# Side-chain changes in a minibinder against a Gilvibacter BLUF domain-containing protein

The target is a BLUF domain-containing protein from Gilvibacter: MKTSIHTVCYVSTAISTITNDNVNEVFDGIVEKNLSLGITGVLLFSHENFMQVMEGPPHNLLPLYETIKRDQRHHHIIEILNQSTSERMFENYQTGFSIVDNSDQIFSLQKYLRFIEDNFDGAVKKRAEVVRPFIY

The starting design is an 81-residue minibinder: MIEKVIEKVVEKNKDRFKDLKIKLVEVDDEGDLKFSFYLLPKGSDKLEEFELEIPNSTEEEKFNIIMHVLNLRYKSWKKKR

Structure prediction before any mutation:
């Protein structure tokens, strides 16, 4: 029996007190916590917006996503993807989960997603194509 | 209708761009839409072109996604000025 993976991607507007200067402190420990739940992905903070991809077991991911949707540190949440998937995009990116908040990291992420688009087929290629336009 | 979504998006962005064109260029077997964007912010002489693929979704969801990406691109351009 195949273990299912779920993928969620959303964008949102951050509250004005979150800045590039404090975002890593605000989300301290999120990388370790997500990985302990089997969740891989990325949290991007750019232009006063969040963009996040989360991949992992639905029993951990879906309740976390409900908590995220109620989090008062952002608003105007727009869901881009919310689907069962057979494979991960970010398992081999950095440690598996990353906070991305500067130009060098954004460029690195863009190149990574382009690599997936160029070297993979099917659903994972399509997911990369859906996600990459939001990496700005 | 997707044409109405595009018209609404263009109208809401008329004060930000000298030129904004959004074309549906592909519909795949699952109902996912691919759009080509041509945009020129007011005060810019650099044309920006990109593609956006939107999963099969409601008209409201498509509108929100397109608006978000335009806001993101506009903010990115303003920051670089």
């Amino acid at each position: 029996m195949k273990t299912s993976i779920h993928t969620v991607c959303y964008v949102s507007t951050a509250i004005s007190t979150i800045t590039n200067d404090n975002v890593n402190e605000v989300f301290d420990g999120i990388v370790e916590k997500n990985l302990s739940l089997g969740i891989t992905g990325v949290l991007l903070f750019s232009h006063e917006n969040f963009m996040q991809v989360m991949e992992g077991p639905p029993h951990n991911l879906l309740p976390l996503y409900e908590t995220i949707k109620r989090d008062q540190r952002h608003h105007h949440i727009i869901e881009i993807l919310n689907q069962s998937t057979s494979e991960r995009m970010f398992e081999n990116y950095q440690t598996g989960f990353s906070i991305v908040d500067n130009s060098d990291q954004i460029f690195s992420l863009q190149k990574y997603l382009r690599f997936i688009e160029d070297n993979f087929d099917g659903a994972v290629k399509k997911r990369a194509e859906v996600v990459r336009p939001f990496i700005y | 209708m997707i044409e109405k979504v595009i018209e609404k998006v263009v109208e809401k962005n008329k004060d930000r761009f000298k030129d904004l064109k959004i074309k549906l260029v592909e519909v795949d077997d699952e109902g996912d839409l691919k759009f080509s964007f041509y945009l020129l912010p007011k005060g810019s002489d650099k044309l920006e072109e990109f593609e956006l693929e939107i999963p099969n979704s409601t008209e409201e969801e498509k509108f929100n996604i397109i608006m978000h990406v335009l806001n993101l691109r506009y903010k990115s351009w303003k920051k670089k000025r």

The site has a charged edge, formed by target K126 and E129, beside a hydrophobic helical patch of V130, P133 and F134. It continues across target strand residues V11, N49, I78 and I80 to the loop residues H47 and Y136. The binder's strands meet the charged edge and the patch, while its second helix runs across the patch, strands and loops.

All structures and binding outcomes here are computed, not measured in the laboratory. Each variant is compared with its parent, the best design so far.

## 1. E51→D

E51→D, when placed in the parent, leaves predicted binding about where it was. Both glutamate and the shorter aspartate only graze target P133 from the binder's third strand, so there appears to be little to lose. The change is not kept.

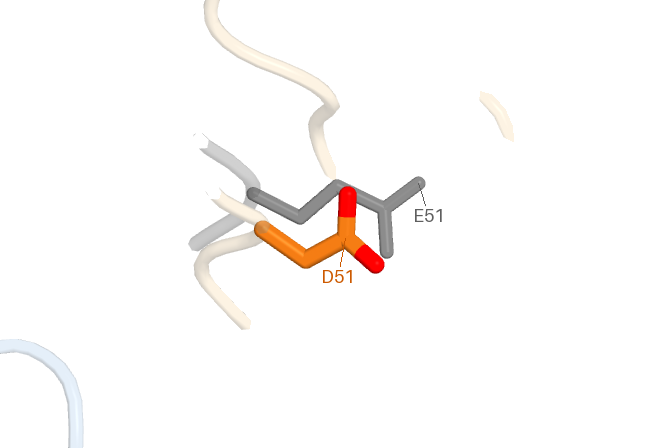
E51→D, with no target residue near enough to draw; close-ups show the old side chain in gray, the new in orange and target residues in blue. Dashes in these pictures mark polar contacts in a single prediction; the text follows the consensus of the predictions, so the two can differ.

## 2. E30→Q

With E30→Q, the binder is predicted to bind much as before. The loop glutamate only brushes target K126, and neutral glutamine has no lasting contact, suggesting that this charge matters little in the starting design. The parent stands.

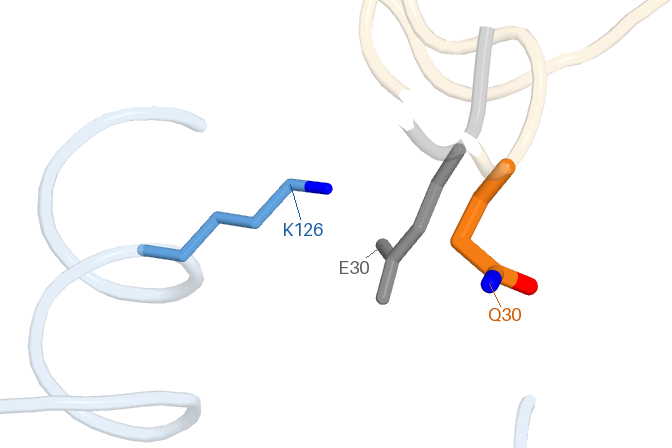
E30→Q with target K126.

## 3. D28→N

It would seem that D28→N leaves computed affinity roughly unchanged. Asparagine gives up the first strand's salt bridge to target K126, perhaps at little cost because binder D32 and E53 also pair with that lysine in the parent. D28 is retained.

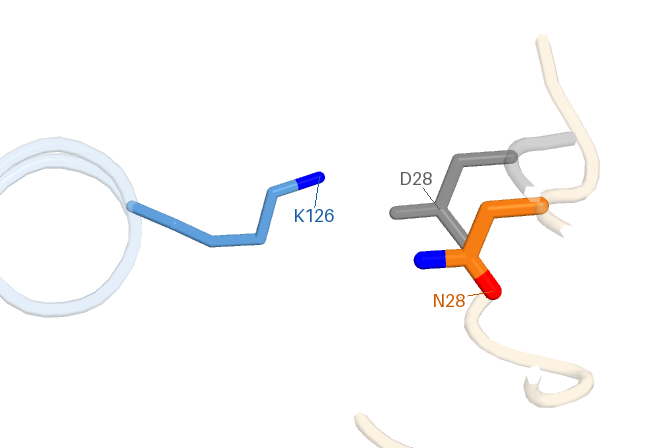
D28→N with target K126.

## 4. E53→L

E53→L amounts to a large upgrade to predicted binding. The third-strand glutamate lies against target K126 and V130 and forms a salt bridge with the lysine, but sits near the like charge of target E129. Leucine packs against all three, and binder V69 gains contact with target F134. Relief of repulsion and better nonpolar packing probably outweigh the lost salt bridge. This variant becomes the parent.

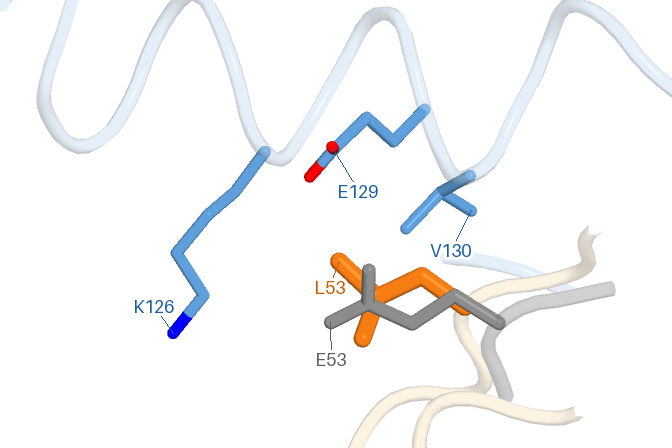
E53→L with target K126, E129 and V130.

## 5. L53→N

Placed in the new parent, L53→N shifts predicted binding sharply for the worse. Asparagine hydrogen-bonds to target E129 and still touches V130, but leaves K126. Salt bridges also disappear between binder E30 and D32 and target K126, and between binder K34 and target E129. Mere neutrality thus seems insufficient: leucine's hydrophobic bulk may seat the whole sheet. L53 stays.

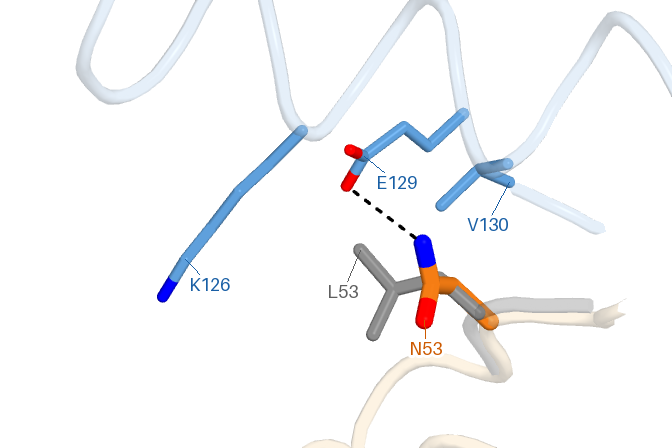
L53→N with target K126, E129 and V130.

## 6. K34→I

Carrying K34→I, the binder is expected to bind less readily. The second-strand lysine forms a salt bridge with target E129, whereas isoleucine makes no stable contact, and binder L53 loses its contact with E129 too. This acidic residue appears to favor a positive partner, and K34 is kept.

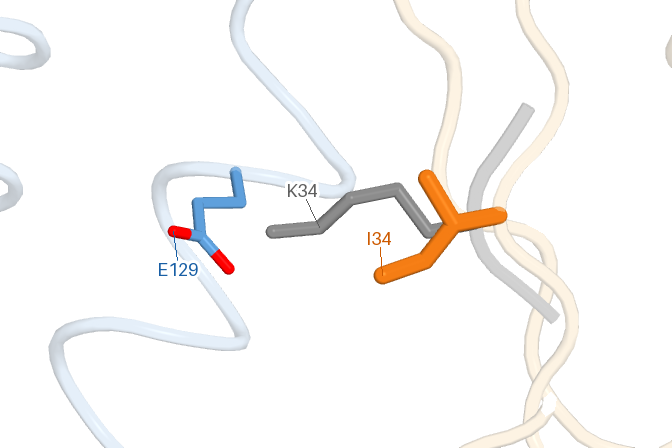
K34→I with target E129.

## 7. K79→E

K79→E appears to leave modelled affinity about where it was. Near the end of the second helix, lysine rests on target H47 and pairs with target E48. Glutamate keeps the packing and trades the salt bridge for a hydrogen bond to H47, possibly an even exchange. The parent is unchanged.

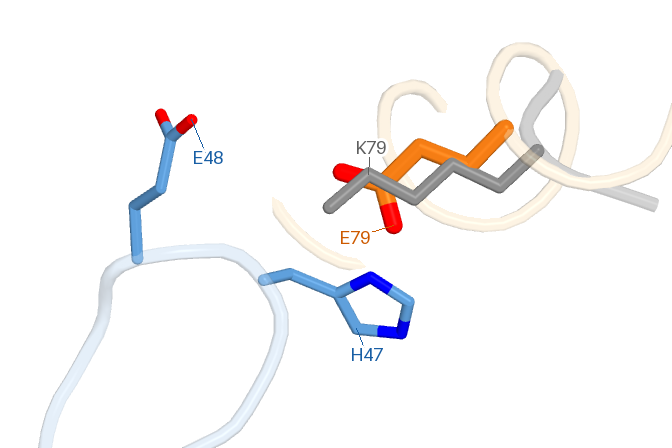
K79→E with target H47 and E48.

## 8. R73→L

R73→L is a large downgrade to predicted binding. From the second helix, arginine hydrogen-bonds to the backbone of target P133 and to target Y136, against which it also packs. A leucine side chain can form neither bond, although the variant cannot be placed reliably on the target and its contacts are unknown. It is discarded.

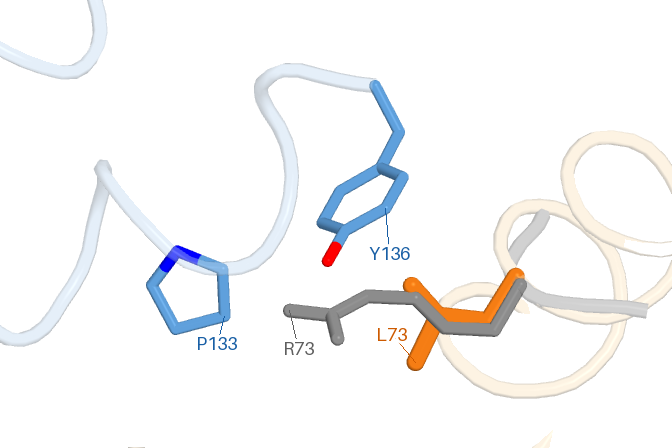
R73→L laid onto the parent's pose, with target P133 and Y136.

## 9. R73→K

R73→K, introduced into the parent, strongly weakens predicted binding. Lysine preserves the positive charge, along with the hydrogen bond and packing at target Y136, but misses the backbone of target P133. The reach and geometry of arginine's guanidinium group therefore seem to matter beyond its charge. R73 remains.

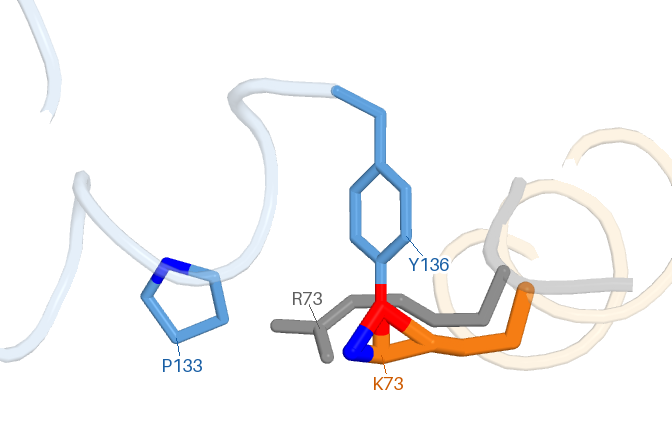
R73→K with target P133 and Y136.

## 10. H68→A

With H68→A, the binder is predicted to bind more readily. Histidine in the second helix touches target V11, N49, I78 and F134, while alanine reaches only I78. Binder K75 also exchanges its packing on target H47 for a hydrogen bond to target N49. The bulky, polar ring may fit poorly despite its wider contacts, and alanine also suits a helix. This variant becomes the parent.

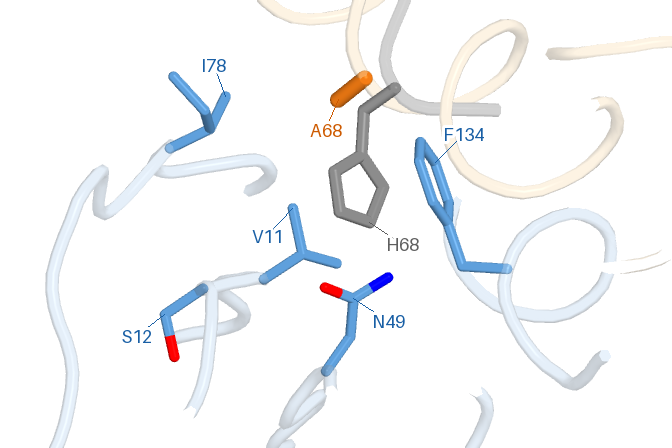
H68→A with target V11, S12, N49, I78 and F134.

## 11. L47→P

It would seem that L47→P leaves computed affinity much the same. Neither residue holds a contact with the target from this binder loop. Binder I65 loses touch with target F134, at no evident cost. The change is not carried forward.

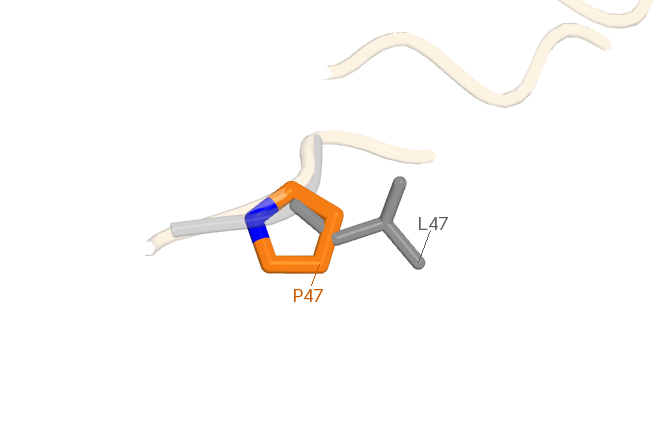
L47→P, with no target residue near enough to draw.

## 12. I65→V

I65→V can be regarded as neutral for predicted binding. Valine is one carbon smaller but still meets target I80 and F134 from the second helix, so either branched hydrophobic residue seems adequate. The parent keeps I65.

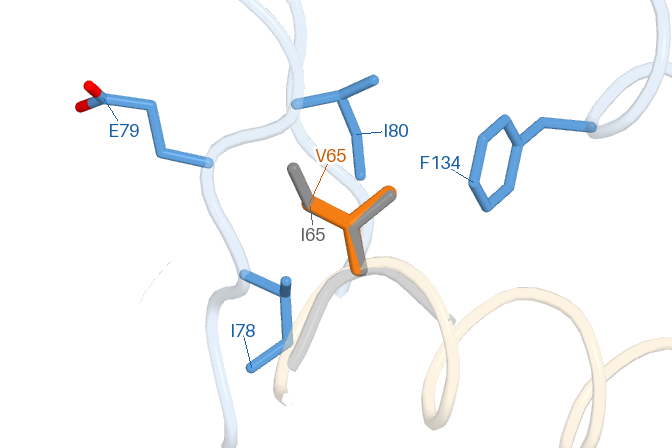
I65→V with target I78, E79, I80 and F134.

## 13. S76→A

S76→A, when placed in the parent, scarcely moves predicted binding. Both small residues sit against target H47 and Y136, which suggests that the serine hydroxyl adds little at this turn of the second helix. S76 stays.

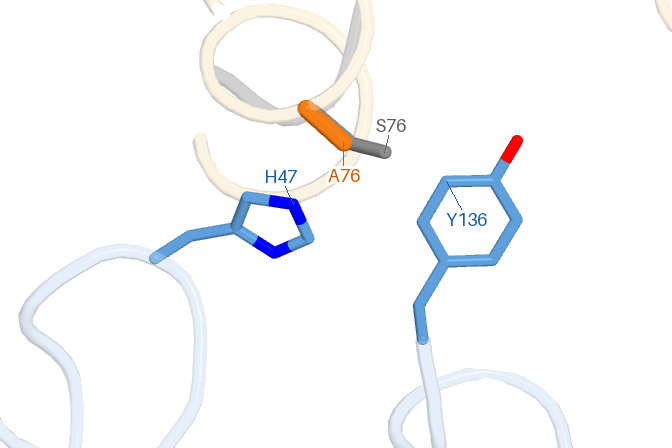
S76→A with target H47 and Y136.

## 14. V69→T

Given V69→T, the binder is expected to bind far less readily. Valine in the second helix covers target P133 and F134, whereas threonine retains only F134. Their shapes are similar, so the likely cost is a hydroxyl replacing a methyl group against a nonpolar surface. The variant is dropped.

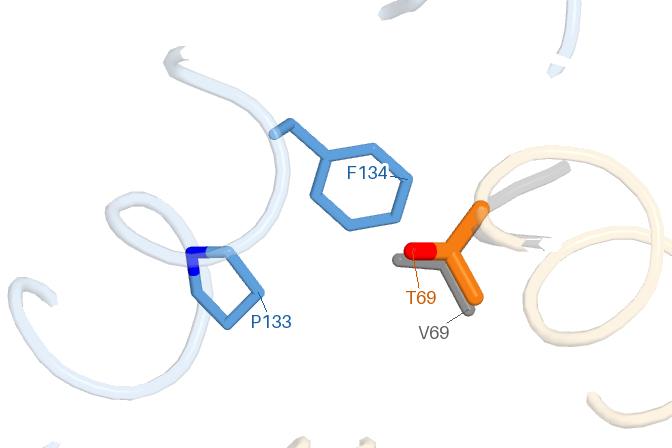
V69→T with target P133 and F134.

## 15. L52→S

L52→S appears to leave modelled affinity lower. Leucine reaches target P133 and F134 from the third strand, but small, polar serine contacts only P133, probably leaving the hydrophobic patch less well covered. L52 is retained.

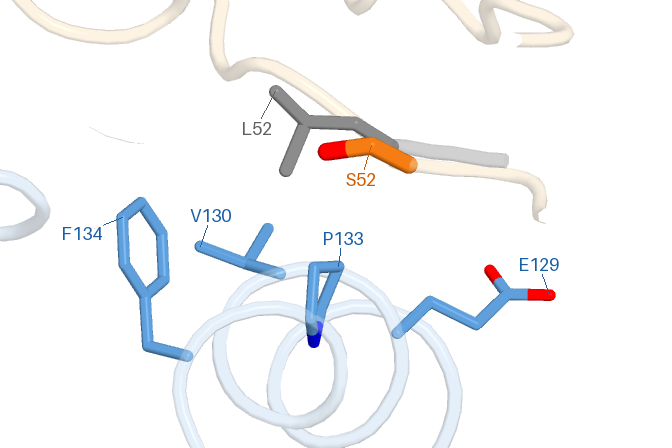
L52→S with target E129, V130, P133 and F134.

## 16. I66→M

I66→M is essentially neutral for predicted binding. Although it belongs to the second helix, this position makes no persistent target contact with either side chain, which may explain its tolerance. The parent stands.

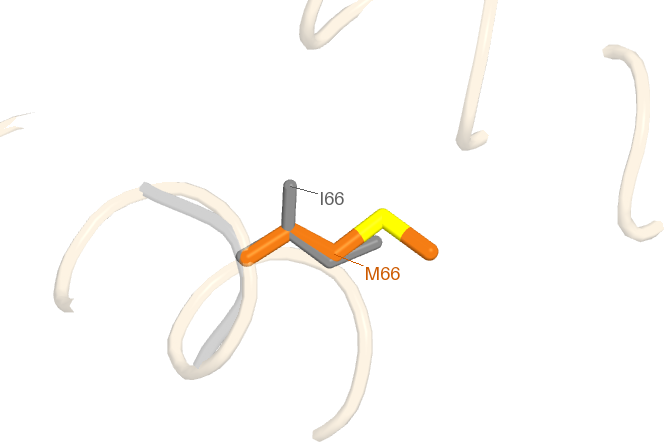
I66→M, with no target residue near enough to draw.

## 17. L52→Y

In the parent, L52→Y causes a large unfavorable shift in predicted binding. Leucine fits against target P133 and F134, but the tyrosine variant yields no dependable bound arrangement. Its ring may be too large for the space, though there are no contacts to confirm this. The change is set aside.

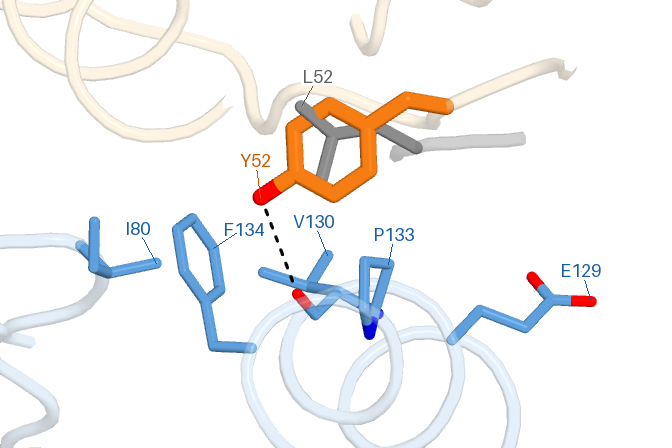
L52→Y with target I80, E129, V130, P133 and F134.

## 18. K79→E

With K79→E, now in a parent containing A68, the binder is predicted to bind about as before. Glutamate again keeps the packing on target H47 and adds a hydrogen bond to it. Binder K75 loses its bond to target N49, instead packing against target H47, bonding to its backbone and forming a salt bridge with target E48. These extra contacts bring no clear gain, and K79 stays.

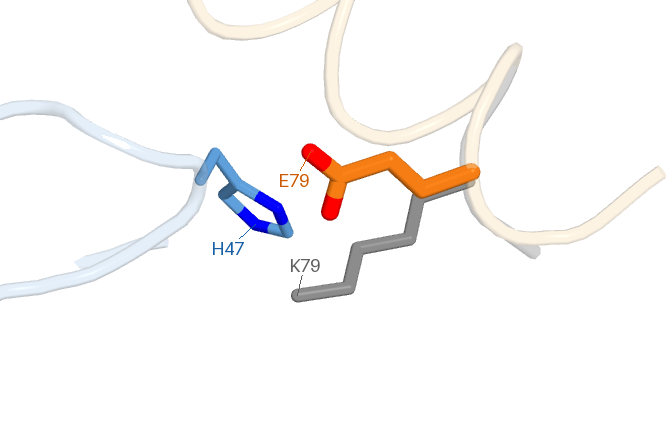
K79→E with target H47.

## The final design and what the target favors

The best design carries E53→L + H68→A and is predicted to bind far better than the start, with a confidently modelled interface: MIEKVIEKVVEKNKDRFKDLKIKLVEVDDEGDLKFSFYLLPKGSDKLEEFELLIPNSTEEEKFNIIMAVLNLRYKSWKKKR

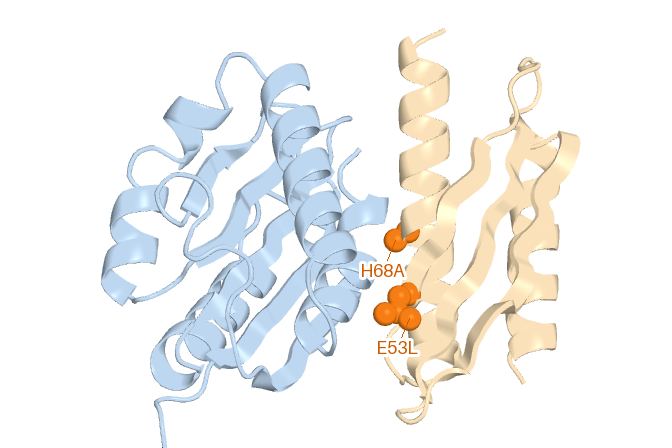
The final complex, with the target in pale blue, the binder in pale orange and the side chains changed by E53→L + H68→A as orange spheres.

The predictions favor well-fitted aliphatic side chains over the target's hydrophobic patch: binder L52 and V69 on target P133 and F134, and binder L53 on target V130 and the neighboring K126 and E129. The polar residues tried at these positions all fare worse, including bulky tyrosine at 52. Binder position 65 accepts isoleucine or valine, while 68 does better with small alanine than with histidine.

Among polar contacts, the predictions favor arginine at binder position 73, reaching the backbone of target P133 as lysine does not, and lysine at 34 opposite target E129. Single changes at binder positions 28 and 30, tested only in the starting design, matter little, as do those at 47, 51, 66, 76 and 79.

A design is therefore expected to do best when it covers the hydrophobic patch and preserves binder R73 and K34, while avoiding an acid at 53 beside target E129, polar groups at 52 and 69, and probably excess bulk at 52 and 68.